# Minibinder design against a Streptomyces response regulator transcription factor

Target sequence: MRAGGSKTEQRDSLDGASPPGLKMLTEREREVLLLLADGPDNRTLARDLGIAERTVRAHLASINHKLGVQSRLQAGLLAVRHRMELSPE

Starting binder: MSLPEGEILSKEEIKEELLKIFRKNKEATKRALEIIKKIEDEDIAAGLVMTAVNHMKPSAFADYLMEQAVENFTAEEMLKMMEEALNQ

Predicted complex (target, then binder):
Amino acid sequence: MRAGGSKTEQRDSLDGASPPGLKMLTEREREVLLLLADGPDNRTLARDLGIAERTVRAHLASINHKLGVQSRLQAGLLAVRHRMELSPE
Amino acid sequence: MSLPEGEILSKEEIKEELLKIFRKNKEATKRALEIIKKIEDEDIAAGLVMTAVNHMKPSAFADYLMEQAVENFTAEEMLKMMEEALNQ
Repeated sequence: MRAGGSKTEQRDSLDGASPPGLKMLTEREREVLLLLADGPDNRTLARDLGIAERTVRAHLASINHKLGVQSRLQAGLLAVRHRMELSPE
Repeated sequence: MSLPEGEILSKEEIKEELLKIFRKNKEATKRALEIIKKIEDEDIAAGLVMTAVNHMKPSAFADYLMEQAVENFTAEEMLKMMEEALNQ
């Protein structure tokens, strides 16, 4: 009954399925994304990661690009949705 | 050549490693340069350089390198390294 999966992917929306870019995140980017699920500001992220705030902003931009999202809010929502998949253990 | 695990890289060592990556991946470097040089936002541009390097050399080393690079160079400076790599 159900038609096979459509191949036209929409990278700019938050679907229930894992975005393909989630697998393209480096280990560091997964760590950053997991922290985003808790809603921290950039100063808190920088402190927790031991890096400069400008480096946090660069990571967020890279993550947003790989995930096909345009804001840290959208990235954070994906982090909440996929928390188990992102967690190292 | 070989990078110390988890140690601080000098500004010169960071540039040298980036140039090696860019030179080994000239097609990807050229495409990244064309896209990123249009970006006015420094944070977005730096993040896209980070993405490009991770694509060219997907490794924990590249992660470490790019955190150091972003702390030491602006996106504009890294784009100039891309231009330099394409001219050699």

Every structure here, and every gain or loss in binding, is a computational estimate rather than a measurement.

## Helices 3 and 4

When A46V, N54H and D63G are introduced into the binder, the complex is predicted to be weaker. Originally, binder A46 grazes target A58, while N54 (helix 3) and D63 (helix 4) rest against target T26. Glycine removes the side chain that hydrogen-bonds to T26, a plausible cost, but the variant cannot be placed reliably. The starting design remains the incumbent.

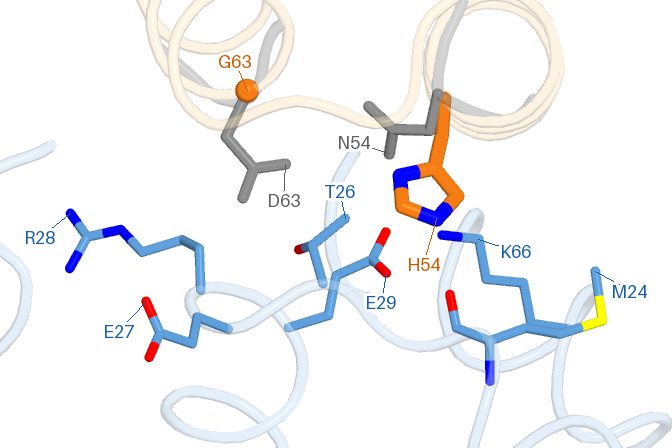
N54H and D63G overlaid on the incumbent's pose near target T26 and K66, with old side chains gray, new ones orange and target residues blue. Each close-up shows one of several predicted models, with close polar atoms joined by dashes; only those that persist from model to model count as bonds in the text.

For the binder in complex with the target, L48S with N54R and E71F is predicted to reduce affinity sharply. Serine shortens a side chain lying against target H65, and phenylalanine cannot reproduce binder E71's hydrogen bond to the backbone of target A52. Either may matter, though the new contacts are uncertain.

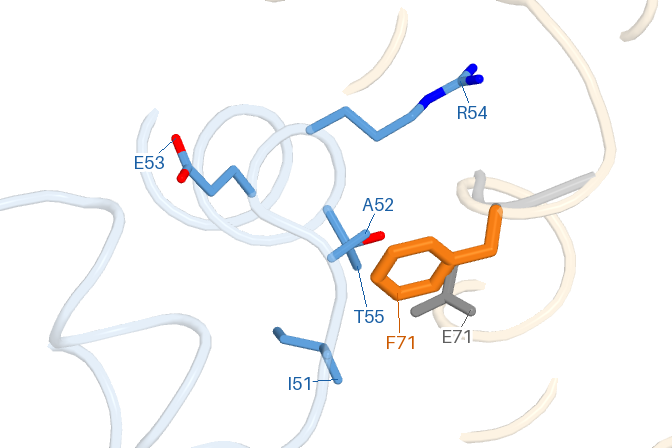
E71F overlaid on the incumbent's pose, near target I51, A52 and T55.

Following E42Q, T51S and E67L, the modelled complex shows greatly impaired binding. In the incumbent, E42 and E67 form salt bridges with target R54 and R28 respectively, and T51 hydrogen-bonds to target S62. No dependable pose emerges, so blaming the lost charges is an inference.

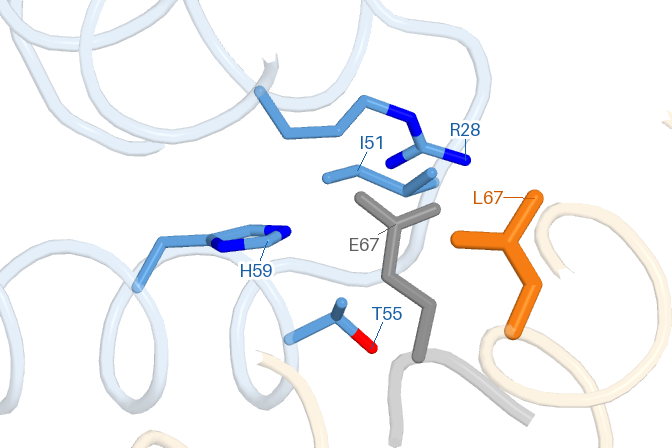
E67L beside target R28, T55 and H59.

Introducing I44M, G47V and E67N is expected to lower binding steeply. Binder G47 lies close to target A58, A61 and S62, where valine may not fit. Asparagine at 67 is neutral and shorter, a poor substitute opposite target R28. The variant's placement is unresolved.

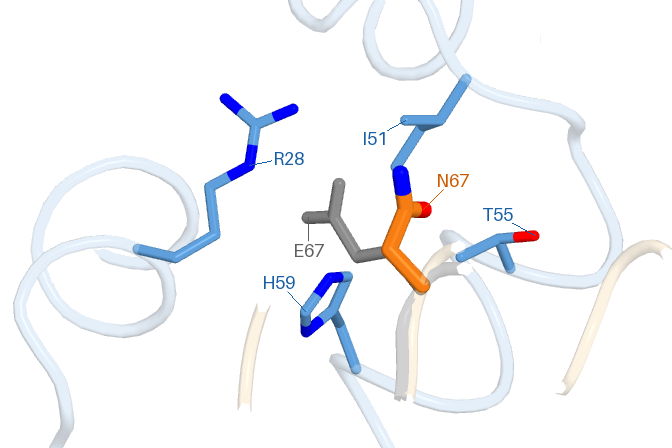
E67N overlaid on the incumbent's pose, near target R28 and H59.

The D43A, L48I and E71L variant shows far poorer predicted binding. Alanine gives up binder D43's salt bridge with target R57, and leucine's side chain cannot hydrogen-bond near target A52. Both are suspects, with no trustworthy pose to check them against.

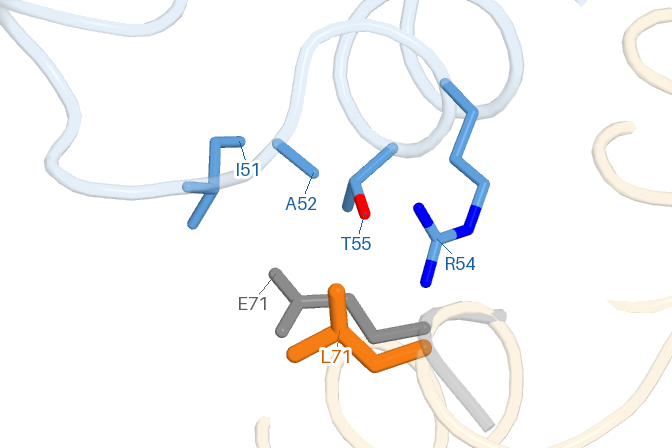
E71L beside target I51, A52 and T55.

When L48H, N54Q and F73W are introduced, the computed complex is weaker. Binder positions 48 and 54, formerly settled against target H65 and T26, now only brush them, suggesting a looser fit along helix 3. In the binder's loop, W73 keeps the backbone hydrogen bond to target R54, which needs no particular side chain.

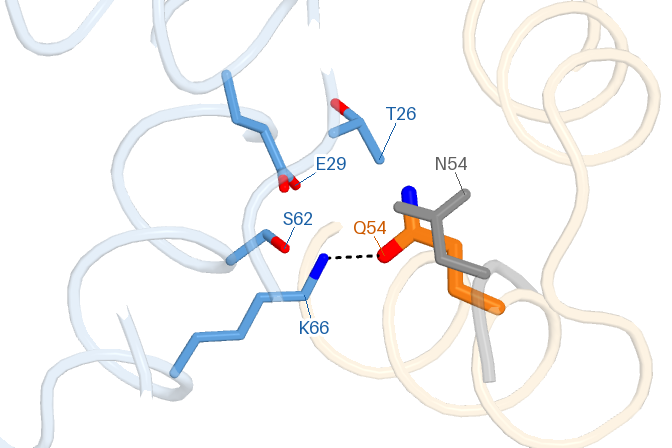
N54Q beside target T26 and K66.

For the bound complex, L48F with N54F and E71D is a strongly affinity-reducing combination in the prediction. The aromatic rings may crowd target H65 and T26, while aspartate keeps glutamate's charge but may fall short of target A52. The new geometry is too uncertain to tell.

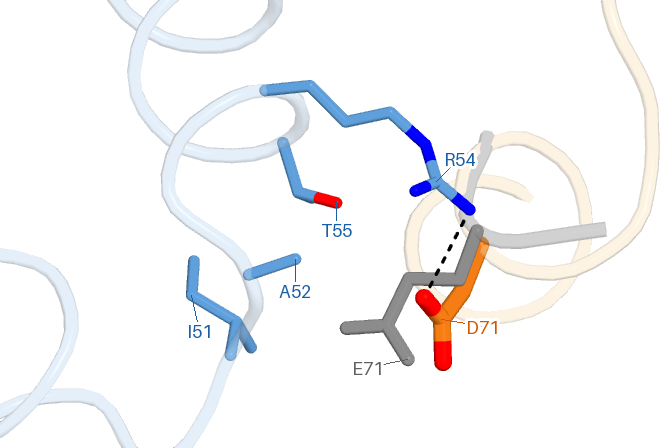
E71D beside target A52, R54 and T55.

Following D43K, G47I and E71L, predicted binding is severely impaired. Lysine puts a positive charge opposite target R57, replacing a salt bridge with likely repulsion, and isoleucine adds bulk near target A58. The variant has no reliable placement, and the starting design is still the incumbent.

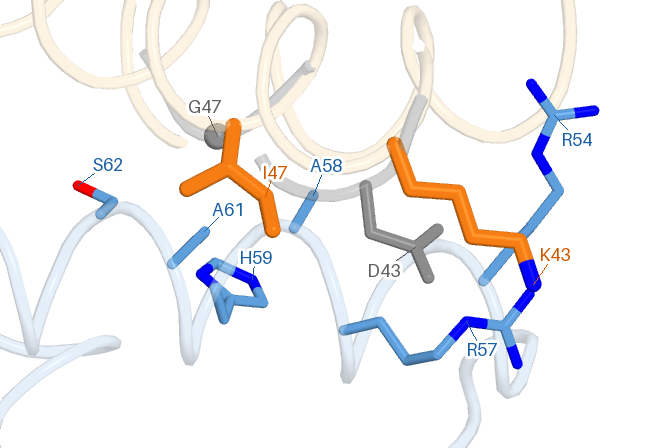
D43K and G47I overlaid on the incumbent's pose, near target R57, A58 and A61.

## Helix 3 and the surrounding scaffold

Introducing P4R, A46Y and T51V is predicted to raise binding. Binder T51 hydrogen-bonds to target S62 and touches H65; the similarly sized valine gives up that bond and nestles against target S62, H65 and K66. This suggests that nonpolar packing suits the spot, although the round does not isolate it. Binder Y46 only skims target A58, and R4, in a loop, makes no lasting contact. Binder E42 loses its salt bridge with target R54, and E67 its contact with target T55. All three changes carry forward.

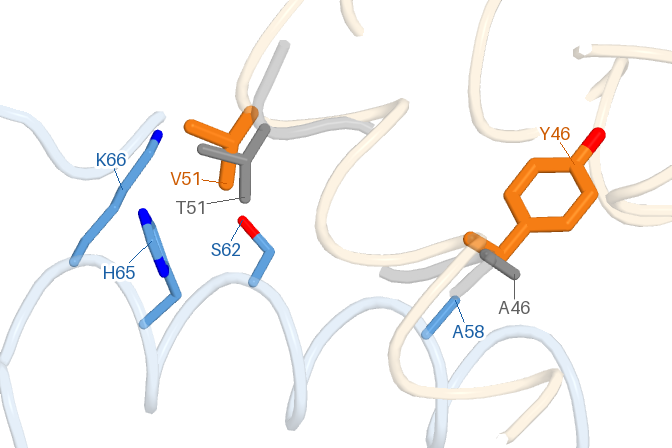
T51V and A46Y beside target A58, S62, H65 and K66.

The L19K, K57D and M78L variant shows much better predicted binding. These binder positions, in helix 1, a loop and helix 5, have no steady target contact before or after. Elsewhere, binder Y46 settles against target R54 and A58, and D63 regains its hydrogen bond to target T26, while E67 and V70 lose packing against target R28 and R54 respectively. The contacts do not readily explain so large a gain, which may arise indirectly through the fold. This variant becomes the incumbent.

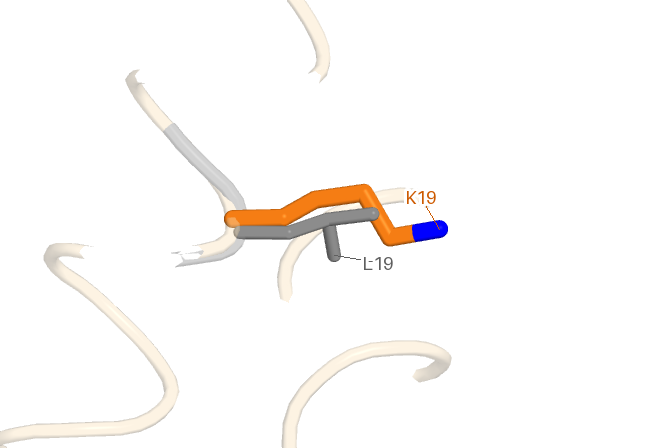
L19K, with no target residue close enough to draw.

## The faces opposite target R28, A58 and K66

When V53G, D63N and E67D are introduced, the modelled complex is far weaker. The incumbent's E67 pairs with target R28 and hydrogen-bonds to H59, and aspartate may be too short to do both. Binder V53 makes no steady target contact, but glycine could destabilize helix 3. No credible pose separates these effects from neutralizing D63.

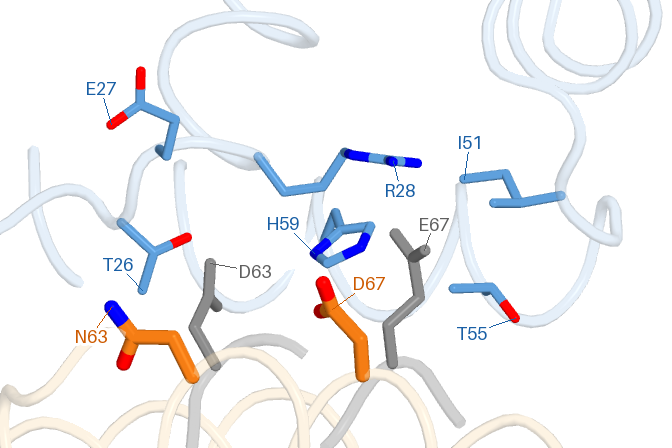
E67D and D63N beside target T26, R28 and H59.

For the binder on its target, I44V with M50T and N54D is computed to reduce affinity greatly. Binder M50 lies across target A58 and H59, whereas the shorter threonine meets target S62 instead. Binder D54 turns a hydrogen bond with target K66 into a salt bridge, and position 44 still just grazes target A61. Losing the methionine's packing may outweigh the new charge pair.

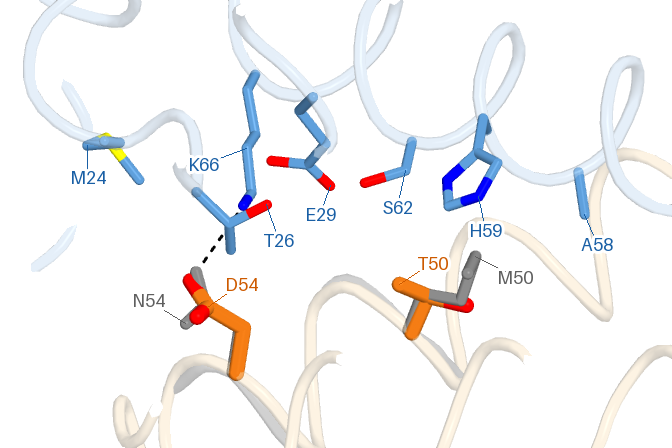
N54D and M50T beside target A58, H59, S62 and K66.

Following I44L, L48Y and E67L, the complex shows heavily impaired predicted binding. Leucine at 67 can supply neither the salt bridge to target R28 nor the hydrogen bond to H59, and tyrosine adds bulk at target H65. Where the variant would sit is unclear.

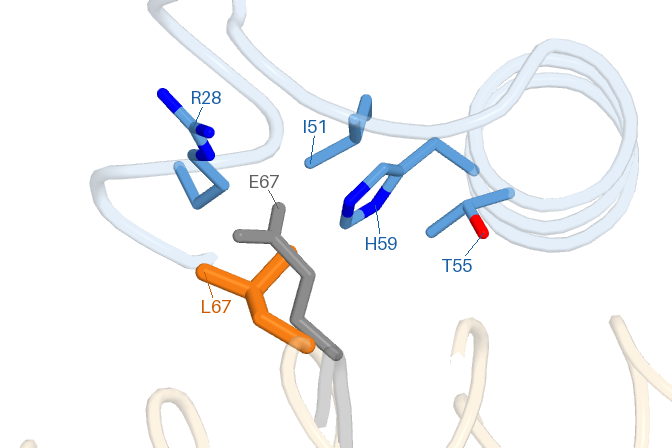
E67L overlaid on the incumbent's pose, near target R28, I51 and H59.

Introducing Y46F, V51E and D63N is expected to lower binding substantially. Without the hydroxyl, binder F46 leaves target R54 and only brushes A58. Binder E51 hydrogen-bonds to target H65 but loses valine's fit against S62, and N63 trades the hydrogen bond with target T26 for contact with R28. Contacts along helix 4 also shift, so the cost may be shared.

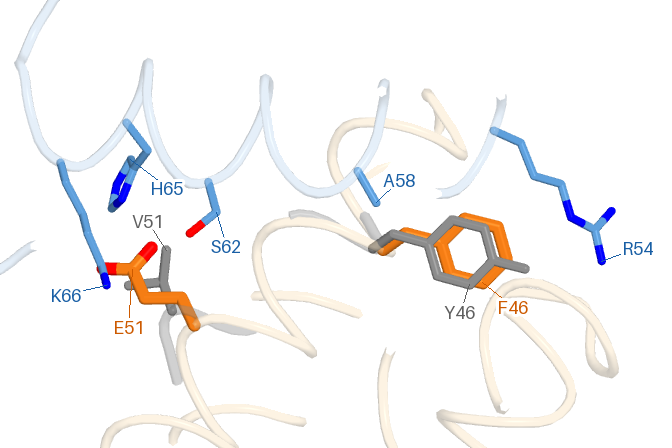
V51E and Y46F beside target R54, A58, H65 and K66.

The Y46M, V70G and E71Q variant shows much poorer computed binding. Binder Q71 keeps all of glutamate's contacts with target I51, A52, R54 and T55, which points toward the other changes. Binder M46 loses target R54, and G70 makes backbone hydrogen bonds but has no side chain to cover target T55 and A58. Glycine may also loosen helix 4.

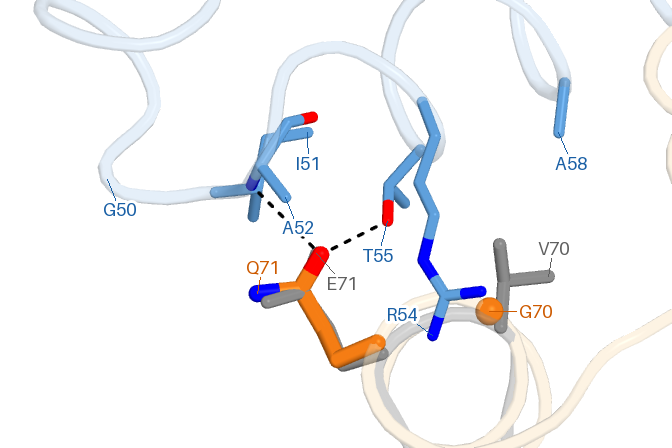
E71Q and V70G beside target A52, R54, T55 and A58.

When Y46F, D63E and E67M are introduced, the predicted complex is much weaker. Methionine offers length without the charge that complements target R28, while glutamate at 63 may overshoot target T26. Without a dependable pose, these remain inferences.

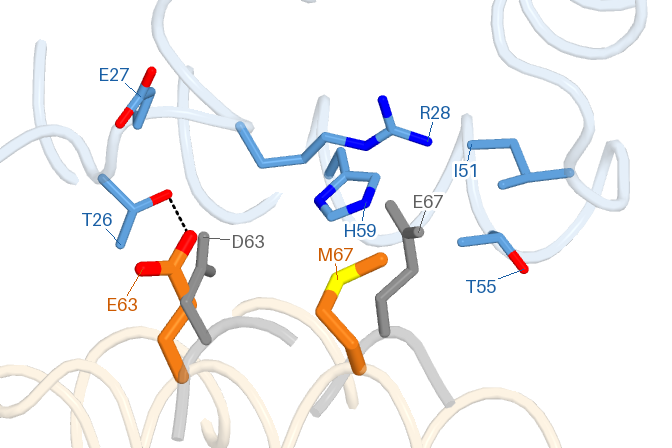
E67M and D63E beside target T26, R28 and H59.

For the complex, N54T with E67Q and E71Q is modelled as strongly affinity-reducing. Glutamine at 67 preserves shape but cannot form the salt bridge with target R28, and threonine may not reach target K66 as binder N54 does. The resulting contacts are unresolved.

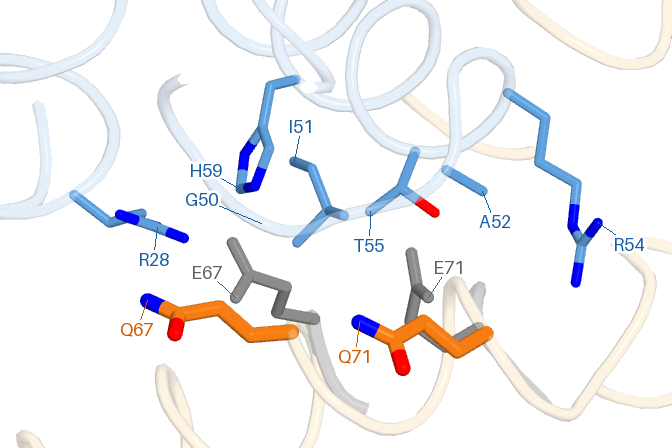
E67Q and E71Q overlaid on the incumbent's pose, near target R28, A52 and H59.

Following D43V, G47R and E71L, predicted binding falls steeply. The changes remove the charge paired with target R57 and the polar side chain beside target T55, and put a large cation in the narrow space by target A58 and A61. Any could contribute, as the variant cannot be positioned with confidence.

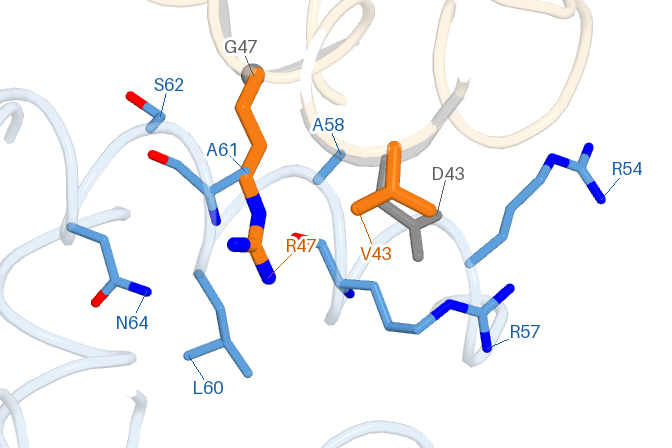
G47R and D43V overlaid on the incumbent's pose, near target R57, A58 and A61.

## The whole interface

The best design carries P4R, L19K, A46Y, T51V, K57D and M78L. Its interface is confidently modelled, and it is predicted to bind far better than the start.

Final binder: MSLREGEILSKEEIKEELKKIFRKNKEATKRALEIIKKIEDEDIAYGLVMVAVNHMDPSAFADYLMEQAVENFTAEELLKMMEEALNQ

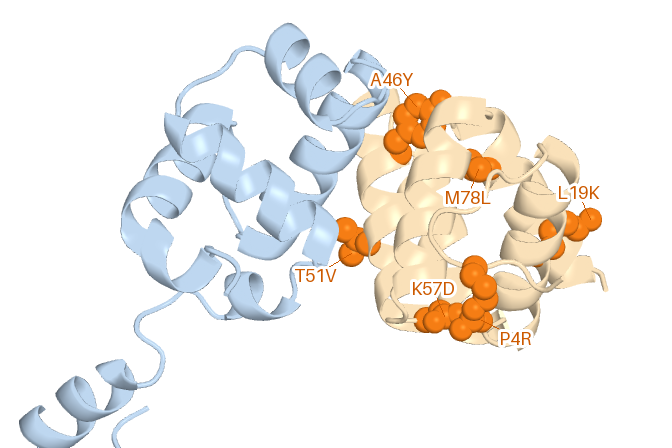
The final complex, with the target pale blue, the binder pale orange and side chains that differ from the start as orange spheres.

On binder helix 3, the predictions favor a largely nonpolar face: Y46 against target R54 and A58, L48 against H65, a long M50 across A58 and H59, and a compact V51 among S62, H65 and K66. Polar binder residues flank it, with acidic D43 facing target R57 and N54 hydrogen-bonding to target K66.

On helix 4, they favor D63 at target T26, a full-length acidic E67 at target R28 and H59, nonpolar V70 over target T55 and A58, and a long hydrogen-bonding side chain at 71 near target A52 and T55. Scaffold positions away from the target also appear to matter.

The predictions disfavor variants that enlarge binder G47, shorten or neutralize E67, remove the acid at 43, trim M50 or put new glycines in the helices. Because changes always come in groups, each single-position preference is an inference.